# Reading an antibody interface with the anti-sigma F factor antagonist

The starting design was an antibody Fv that sat against a mostly helical surface of the anti-sigma F factor antagonist from Eubacteriales. All structures here were computed rather than measured, so every effect on binding is a prediction.

Target sequence: MNLDFKDINGKLVVSIIGELDHHSSEEIRNKIDDHIKFKGYKNVILDFSNVTFMDSSGIGVVIGRYKKLNSSGGSICVVGPKESVRRIFELSGMLKIINIYGSLDKAVTSI

Starting design: VH: QVQLVQSGAEVKKPGASVKVSCKASGYPFTFFIIHWVRQAPGQGLEWMGYINPDSGSASYHQNFKDRVTMTRDTSISTAYMELSRLRSDDTAVYYCARNLFSTPDEYYFAIWGQGTTVTVSS VL: DIVMSQSPSSLSASVGDRVTITCKSSQSLYDEEDGVNDLAWYQQKPGKSPKLLIYWGSKRDSGVPDRFSGSGSGTDFTLTISSLQPEDFATYYCQQTYGPVTFGQGTKLEIK

Backbone model:
């Protein structure tokens, strides 16, 4: 599992590479939180295009970041999950709170 | 569509047991924790515990721990709650309810069964 | 267990009124890590199952009318119905999930 961080138009883009599961979720959570806090980001894009696997621990990471950002007036969205991971978002109840976009360009212009 | 459909009303004598079923449909049964909540006539809601249908692990509120067993059968997408050594003050409507999200760590009840009335009388 | 105390126990109001129901917890429900309160509000109509209205203290569930709002933090919480409708006749419950789940005793709302 690897993370890449970019600033695009004042928005934090987090590229997750590999698995978002019970082994990786704490590290991913902590690194995302540190980057949000350090620069005061309000809007976060989670790039899932290279996520190979996600479980309930991963869903918890996404919900937790939503709660933190939403409480301060910010937002979070997801970009480009593969079909298997997209289905997890759909079946987990996450679409009640998280938007999914097909491309990074659409996400950057939408939040 | 997401549904929880419970078994029908039961009349029991003190000292007996009751087993209520809760059949899930419209979603992957093992993704969400199933809770059991009861409501005595004219009273509020009382949480009893939950079953994690993926692992089969259950957790019970201390008030019921000695008398309740929660189980599931994943082949028919059904959860069960069995309450033993029934007393007259166990007369209530028993609900199953599903977590809002598929995470195991916060409990908000988005989907409810229709309820099962259990009457305990001599 | 965390005790949840609702007030009032019952009230009557007219269509169009603004109604508030309060809920107090015996300890703070604020989750500092996530920035939310571990509190929900439910509506229950006679003979029906409860319906989730609000979670995380203030987040409205999908399909819940805008006239319902949750506010407060820590130990003191309020459910507000901004303009009461005839279909809002029900009993309302608060619920915490900070510890083992407990509910308030309920508030019965009657429409005059």
């Amino acid at each position: 599992m690897n993370l890449d961080f970019k600033d695009i138009n004042g928005k934090l883009v987090v590229s997750i590479i590999g698995e978002l599961d019970h082994h990786s979720s704490e590290e991913i959570r902590n690194k995302i939180d540190d980057h949000i806090k350090f620069k005061g980001y309000k809007n976060v894009i989670l790039d899932f295009s290279n996520v190979t696997f996600m479980d309930s621990s991963g869903i918890g990471v996404v919900i937790g970041r939503y709660k933190k950002l939403n409480s301060s007036g910010g937002s979070i969205c997801v970009v480009g999950p593969k079909e298997s991971v997209r289905r997890i978002f759909e079946l987990s109840g996450m679409l009640k709170i998280i938007n999914i976009y097909g491309s990074l360009d659409k996400a950057v212009t939408s939040i | 569509q997401v549904q929880l459909v419970q078994s029908g009303a039961e009349v029991k004598k003190p000292g007996a047991s009751v087993k209520v079923s809760c059949k899930a449909s419209g979603y992957p049964f093992t993704f969400f924790i199933i809770h059991w909540v009861r409501q005595a006539p004219g009273q509020g809601l009382e949480w009893m515990g939950y079953i994690n249908p993926d692992s089969g692990s259950a957790s019970y509120h201390q008030n019921f721990k000695d008398r309740v067993t929660m189980t599931r059968d994943t082949s028919i997408s059904t959860a069960y709650m069995e309450l033993s050594r029934l007393r007259s003050d166990d007369t209530a409507v028993y609900y199953c309810a599903r977590n809002l999200f598929s995470t195991p760590d916060e409990y908000y009840f988005a989907i409810w069964g229709q309820g099962t009335t259990v009457t305990v009388s001599s | 267990d965390i005790v949840m105390s609702q007030s009032p126990s019952s009230l009557s109001a007219s269509v169009g009124d603004r109604v508030t129901i309060t809920c107090k917890s015996s300890q703070s429900l604020y989750d500092e890590e996530d920035g939310v309160n571990d509190l929900a509000w439910y509506q229950q109509k006679p003979g029906k199952s409860p319906k989730l209205l609000i979670y995380w203290g203030s987040k409205r569930d999908s399909g819940v009318p805008d006239r319902f709002s949750g506010s407060g933090s820590g130990t003191d919480f309020t459910l507000t119905i901004s303009s009461l409708q005839p279909e809002d006749f029900a009993t309302y419950y608060c619920q915490q999930t900070y510890g083992p789940v407990t509910f308030g005793q309920g508030t019965k709302l009657e429409i005059k």

Residues are numbered sequentially along each chain, and those marked heavy or light belong to the antibody.

Heavy Pro28 and Phe32 in CDR-H1 rested on target Leu91. In CDR-H3, heavy Phe101 lay against target Ile63, Gly93 and Ile97, while heavy Glu106 formed a salt bridge with target Lys67. The light chain met target Lys67 and Lys68 through CDR-L1, and its CDR-L2 reached a surface that included target Ile63, Tyr66 and Lys96.

## Heavy CDR-H3 and the neighbouring light loops

The first candidate changed heavy Leu100, which touched target Lys96, to Ile. It ranked better and became the parent sequence, the best design so far and the basis for further mutations. Ile kept the same partner, so the contacts did not explain the gain, though branching nearer the backbone may have steadied the loop.

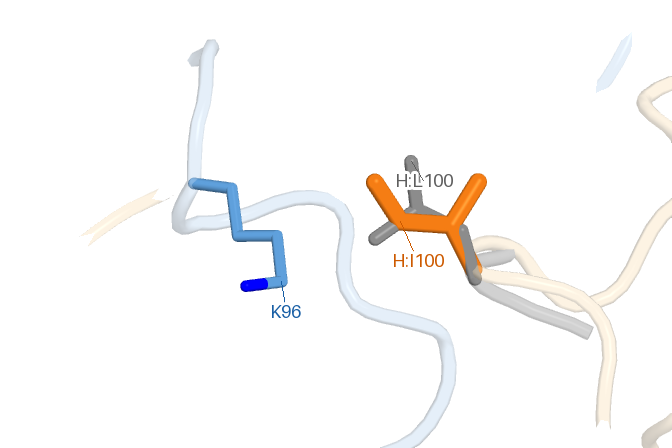
Heavy Leu100 to Ile beside target Lys96, with the old side chain gray, the new one orange and target residues blue. These views use one predicted model apiece and draw its polar contacts as dashes; the discussion ignores those that don't recur across predictions.

Heavy Phe101, now in contact with target Ile63, Gly93, Lys96 and Ile97, was mutated to Asn. This was predicted to weaken binding greatly, and Phe stayed. The antibody could not be placed reliably on the target. A small polar amide was probably a poor substitute for a ring covering hydrophobic side chains.

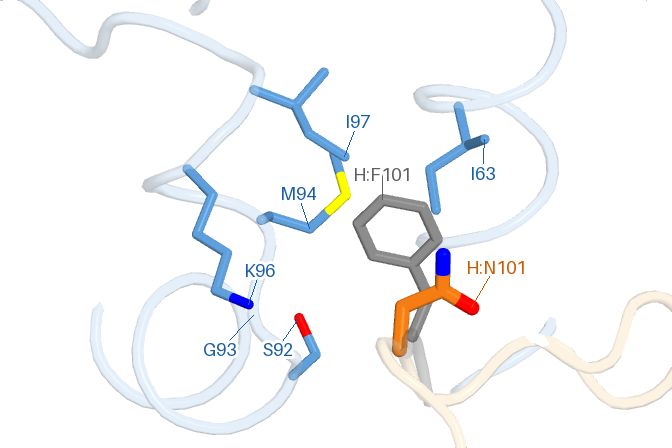
Heavy Phe101 to Asn, with target Ile63, Gly93, Lys96 and Ile97.

Another candidate combined heavy Phe101 to Tyr, on that same patch, with light Val36 to Gln, where Val had touched target Lys67. It ranked far worse, and neither mutation was kept. No trustworthy binding arrangement emerged. Burying a hydroxyl can be costly, but the effect of Tyr could not be separated from that of Gln.

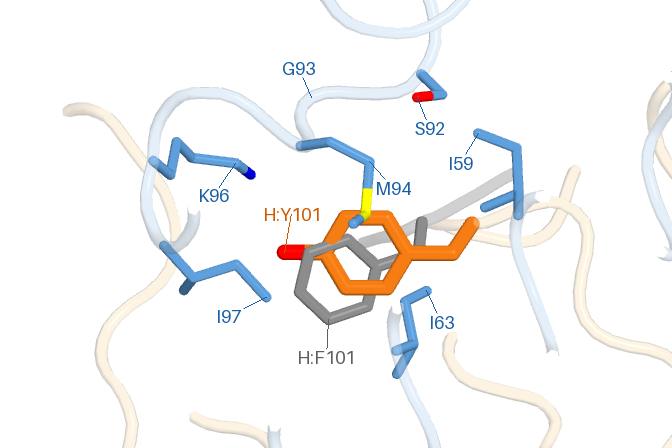
Heavy Phe101 to Tyr among target Ile59, Ile63, Gly93 and Ile97.

Light Val36, against target Lys67, was then changed on its own to Trp. Predicted binding was essentially unchanged, so the parent sequence retained Val. Trp contacted target Lys67, Asn70 and Ser71 and hydrogen-bonded to the Lys67 backbone, while light Asp34 gained a backbone hydrogen bond to target Ser71. These additions apparently brought no net benefit.

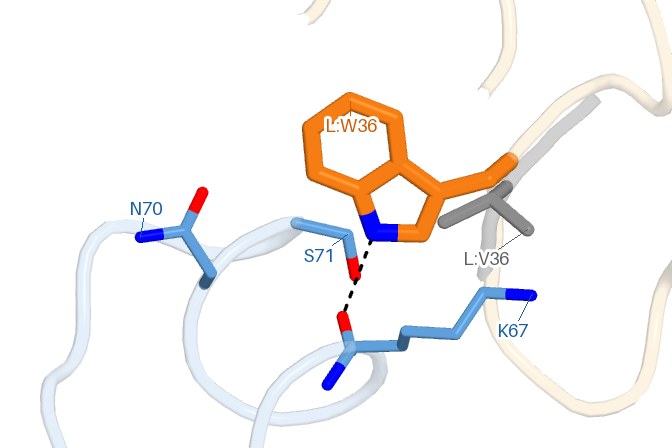
Light Val36 to Trp near target Lys67, Asn70 and Ser71.

## The light chain and the target lysines

Light Asp61, which formed a salt bridge with target Lys96, became Asn. The modelled interface deteriorated, and the mutation was dropped. Asn found no lasting partner, and heavy Ile100 also lost contact with target Lys96. Because Asn resembles Asp in size but is neutral, the charge probably helped hold the lysine in place.

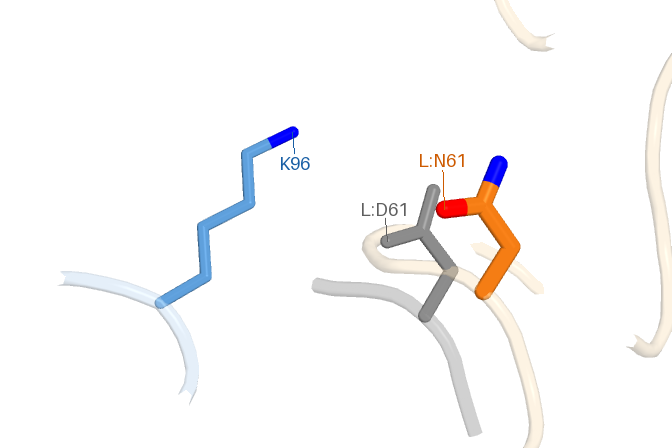
Light Asp61 to Asn beside target Lys96.

Light Val36 to Tyr again replaced a compact side chain lying on target Lys67. This candidate ranked worse and was set aside. Tyr touched target Lys67 and Ser71 and hydrogen-bonded to target Asn70. Elsewhere, heavy Phe31 gained target Asp55 and Ile59, heavy Phe32 left target Leu91, and heavy Ser102 exchanged its packing and backbone bond with target Ser92 for contact with target Ile59. Since the larger Trp had been tolerated, this rearrangement seemed a likelier cause than bulk.

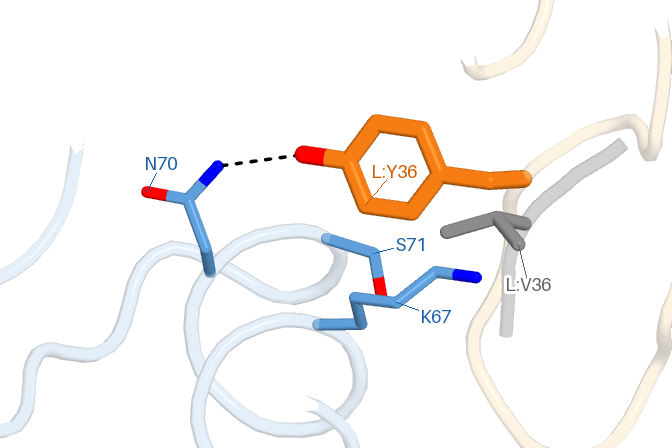
Light Val36 to Tyr, with target Lys67, Asn70 and Ser71.

Light Asp61, the charged partner of target Lys96, was next mutated to Ser. The change was expected to reduce affinity, and Asp remained. Ser made no persistent contact, heavy Ile100 lost target Lys96, and heavy Phe32 lost target Leu91. Like Asn, Ser suggested that polarity could not replace a negative charge here.

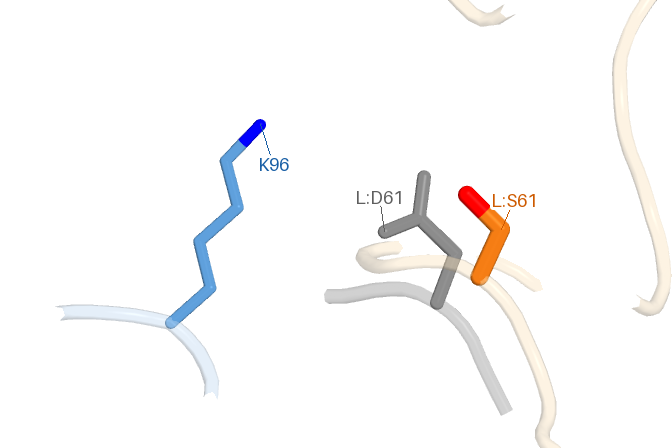
Light Asp61 to Ser near target Lys96.

Next door, light Ser62, which only grazed target Lys96, became Asp. The ranking held about level, and the parent sequence was left as it was. Asp formed a salt bridge with that lysine, perhaps adding little because light Asp61 already paired with it.

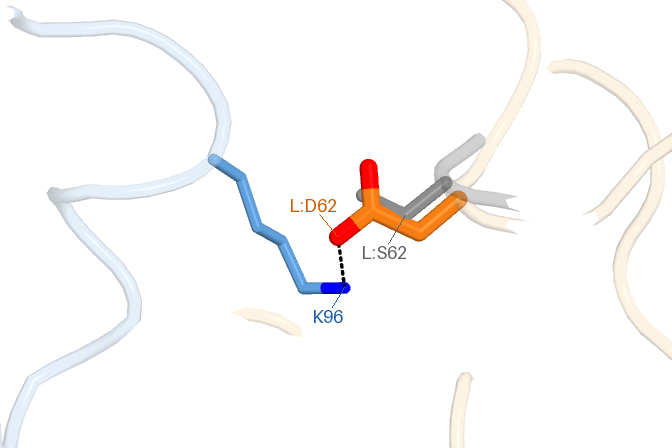
Light Ser62 to Asp alongside target Lys96.

## The patch around target Ile63 and Ile97

Light Trp56, spread across target Ile63, Tyr66, Lys67 and Ile97, was mutated to Gln. This was predicted to destabilize the complex severely and was not carried forward. The model gave no dependable placement, plausibly because Gln lacked the broad nonpolar face of the indole ring.

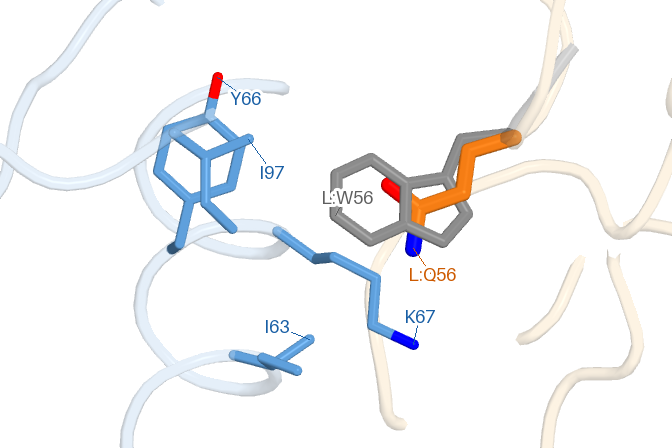
Light Trp56 to Gln, overlaid on the parent sequence's pose, with target Ile63, Tyr66, Lys67 and Ile97.

Heavy Phe101 to Ile put a branched side chain where the ring had met target Ile63, Gly93, Lys96 and Ile97. The candidate ranked worse, so Phe was retained. Ile still reached target Ile63 and Ile97 but missed Gly93 and Lys96, and heavy Ile100 lost that lysine too. Hydrophobicity apparently preserved more than Asn had, but the full fit seemed to need the ring's reach.

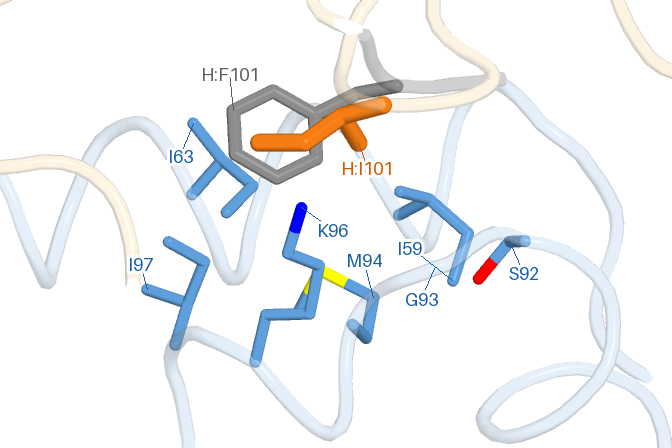
Heavy Phe101 to Ile amid target Ile63, Gly93, Lys96 and Ile97.

Light Trp56, covering target Ile63, Tyr66, Lys67 and Ile97, was also changed to Glu. The modelled interface deteriorated sharply, and Trp stayed. As with Gln, the antibody's position was uncertain. Even with a lysine nearby, a negative charge seemed unable to compensate for lost aromatic packing.

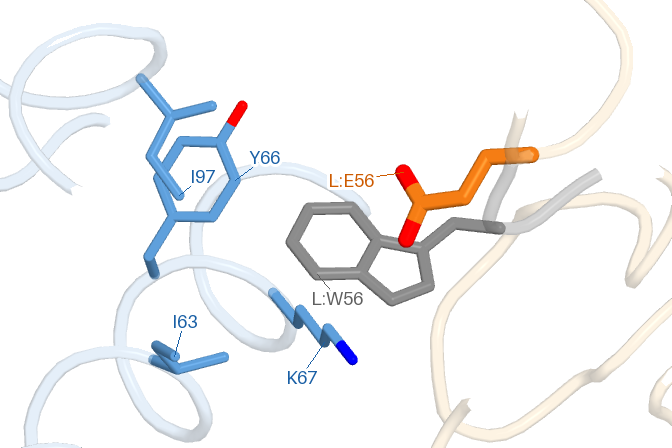
Light Trp56 to Glu facing target Ile63, Tyr66, Lys67 and Ile97.

## Light CDR-L1 and the heavy loops

Light Asp34 was mutated to Tyr. The Asp had leaned on target Lys67, formed a salt bridge with it, and shared a backbone hydrogen bond with target Lys68. The mutation was predicted to strengthen binding and entered the parent sequence. Tyr lay across target Gly64, Lys67 and Lys68, although those polar bonds disappeared, as did the backbone bond from light Glu33 to target Lys68. Glycine leaves a helix surface open, and covering it with a ring may have outweighed the losses.

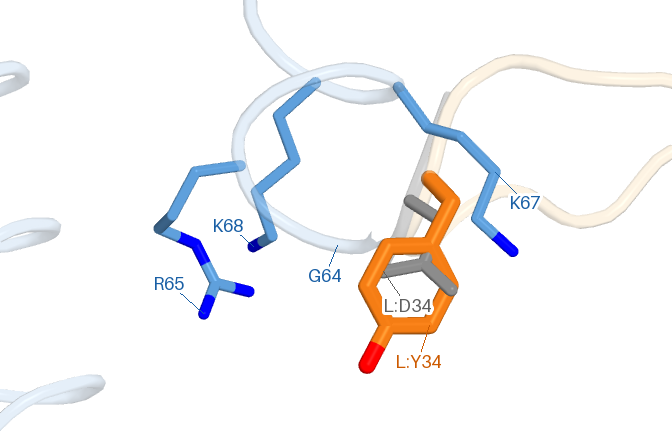
Light Asp34 to Tyr against target Gly64, Arg65, Lys67 and Lys68.

Heavy Ile100, resting on target Lys96, then became Thr. A large reduction in affinity was predicted, and Ile was kept. Thr still touched the lysine, but heavy Phe101 no longer did, while light Glu33 regained its bond to target Lys68. Such modest shifts hardly explained the size of the drop. Thr branches like Ile but is smaller and polar, so nonpolar bulk probably mattered as well as shape.

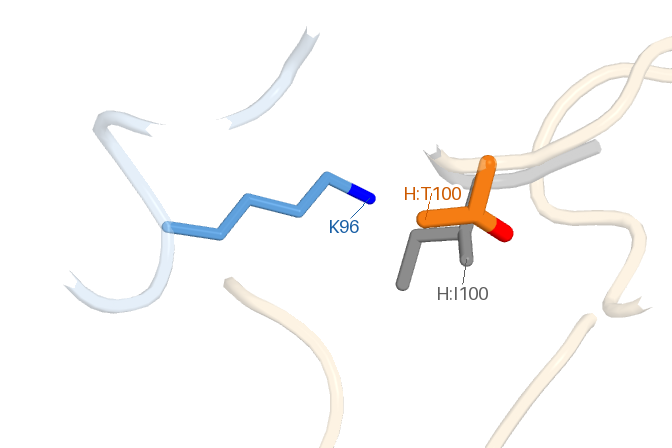
Heavy Ile100 to Thr next to target Lys96.

One candidate paired heavy Thr103 to Asn with light Tyr34 to Glu. Thr had touched target Ile59, and Tyr had covered target Gly64, Lys67 and Lys68. Together the mutations ranked worse, and both were discarded. Asn contacted target Gly60 and Ile63 instead, while Glu touched target Gly64 and Lys67 and formed salt bridges with target Arg65 and Lys67. The bridges may not have repaid the lost packing, but neither mutation could be blamed alone.

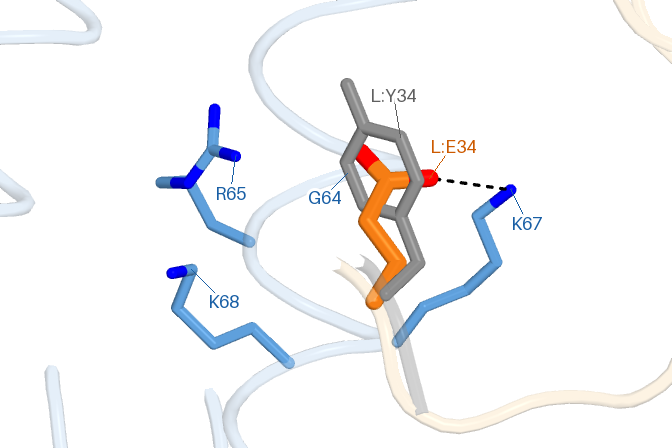
Light Tyr34 to Glu, with target Gly64, Arg65, Lys67 and Lys68.

Heavy Phe31 to Met came together with heavy Ser102 to Ala. Phe had contacted target Leu91, while Ser had sat against target Ser92, their backbones hydrogen-bonded. The pair was expected to enhance affinity, and both joined the parent sequence. Met reached target Ile88, Leu91 and Ser92, and Ala preserved the packing and backbone bond. Flexible Met may have fitted more closely, or losing the hydroxyl may have eased burial, but their contributions were not separated.

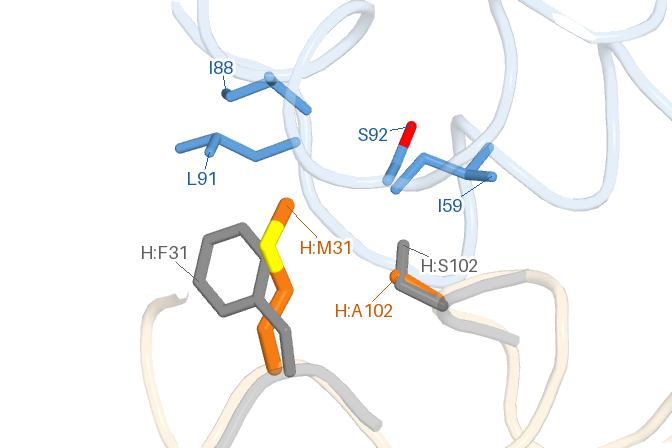
Heavy Phe31 to Met and heavy Ser102 to Ala near target Ile59, Ile88, Leu91 and Ser92.

## The interface as a whole

The best design carried heavy Phe31 to Met, heavy Leu100 to Ile, heavy Ser102 to Ala and light Asp34 to Tyr. It ranked far better than the start, and its interface was predicted with confidence.

Final design: VH: QVQLVQSGAEVKKPGASVKVSCKASGYPFTMFIIHWVRQAPGQGLEWMGYINPDSGSASYHQNFKDRVTMTRDTSISTAYMELSRLRSDDTAVYYCARNIFATPDEYYFAIWGQGTTVTVSS VL: DIVMSQSPSSLSASVGDRVTITCKSSQSLYDEEYGVNDLAWYQQKPGKSPKLLIYWGSKRDSGVPDRFSGSGSGTDFTLTISSLQPEDFATYYCQQTYGPVTFGQGTKLEIK

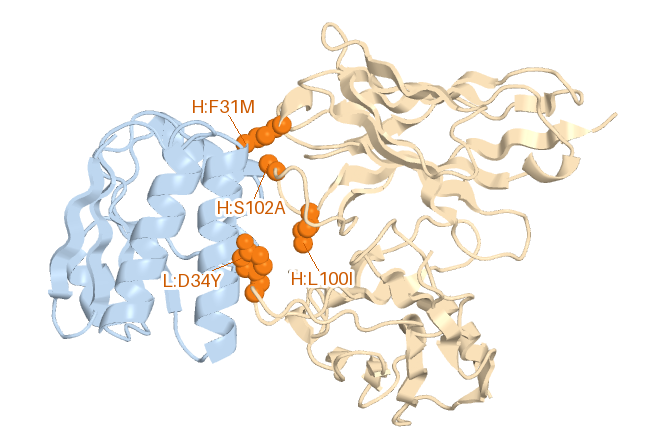
The final complex, with the target pale blue, the antibody pale orange and side chains that differ from the start as orange spheres.

The predictions favored aromatic side chains at heavy Phe101 and light Trp56 over target Ile63 and Ile97, with nonpolar heavy Ile100 and acidic light Asp61 holding target Lys96. They also favored light Tyr34 across target Gly64 and, as a pair, heavy Met31 and Ala102 around target Leu91 and Ser92, with the backbone hydrogen bond intact.

They argued against replacing the central rings with smaller or polar side chains, making heavy Ile100 polar, or neutralizing light Asp61. A larger ring at light Val36 or another acid at light Ser62 offered no predicted gain, so added contacts were best judged by their effect on the whole interface.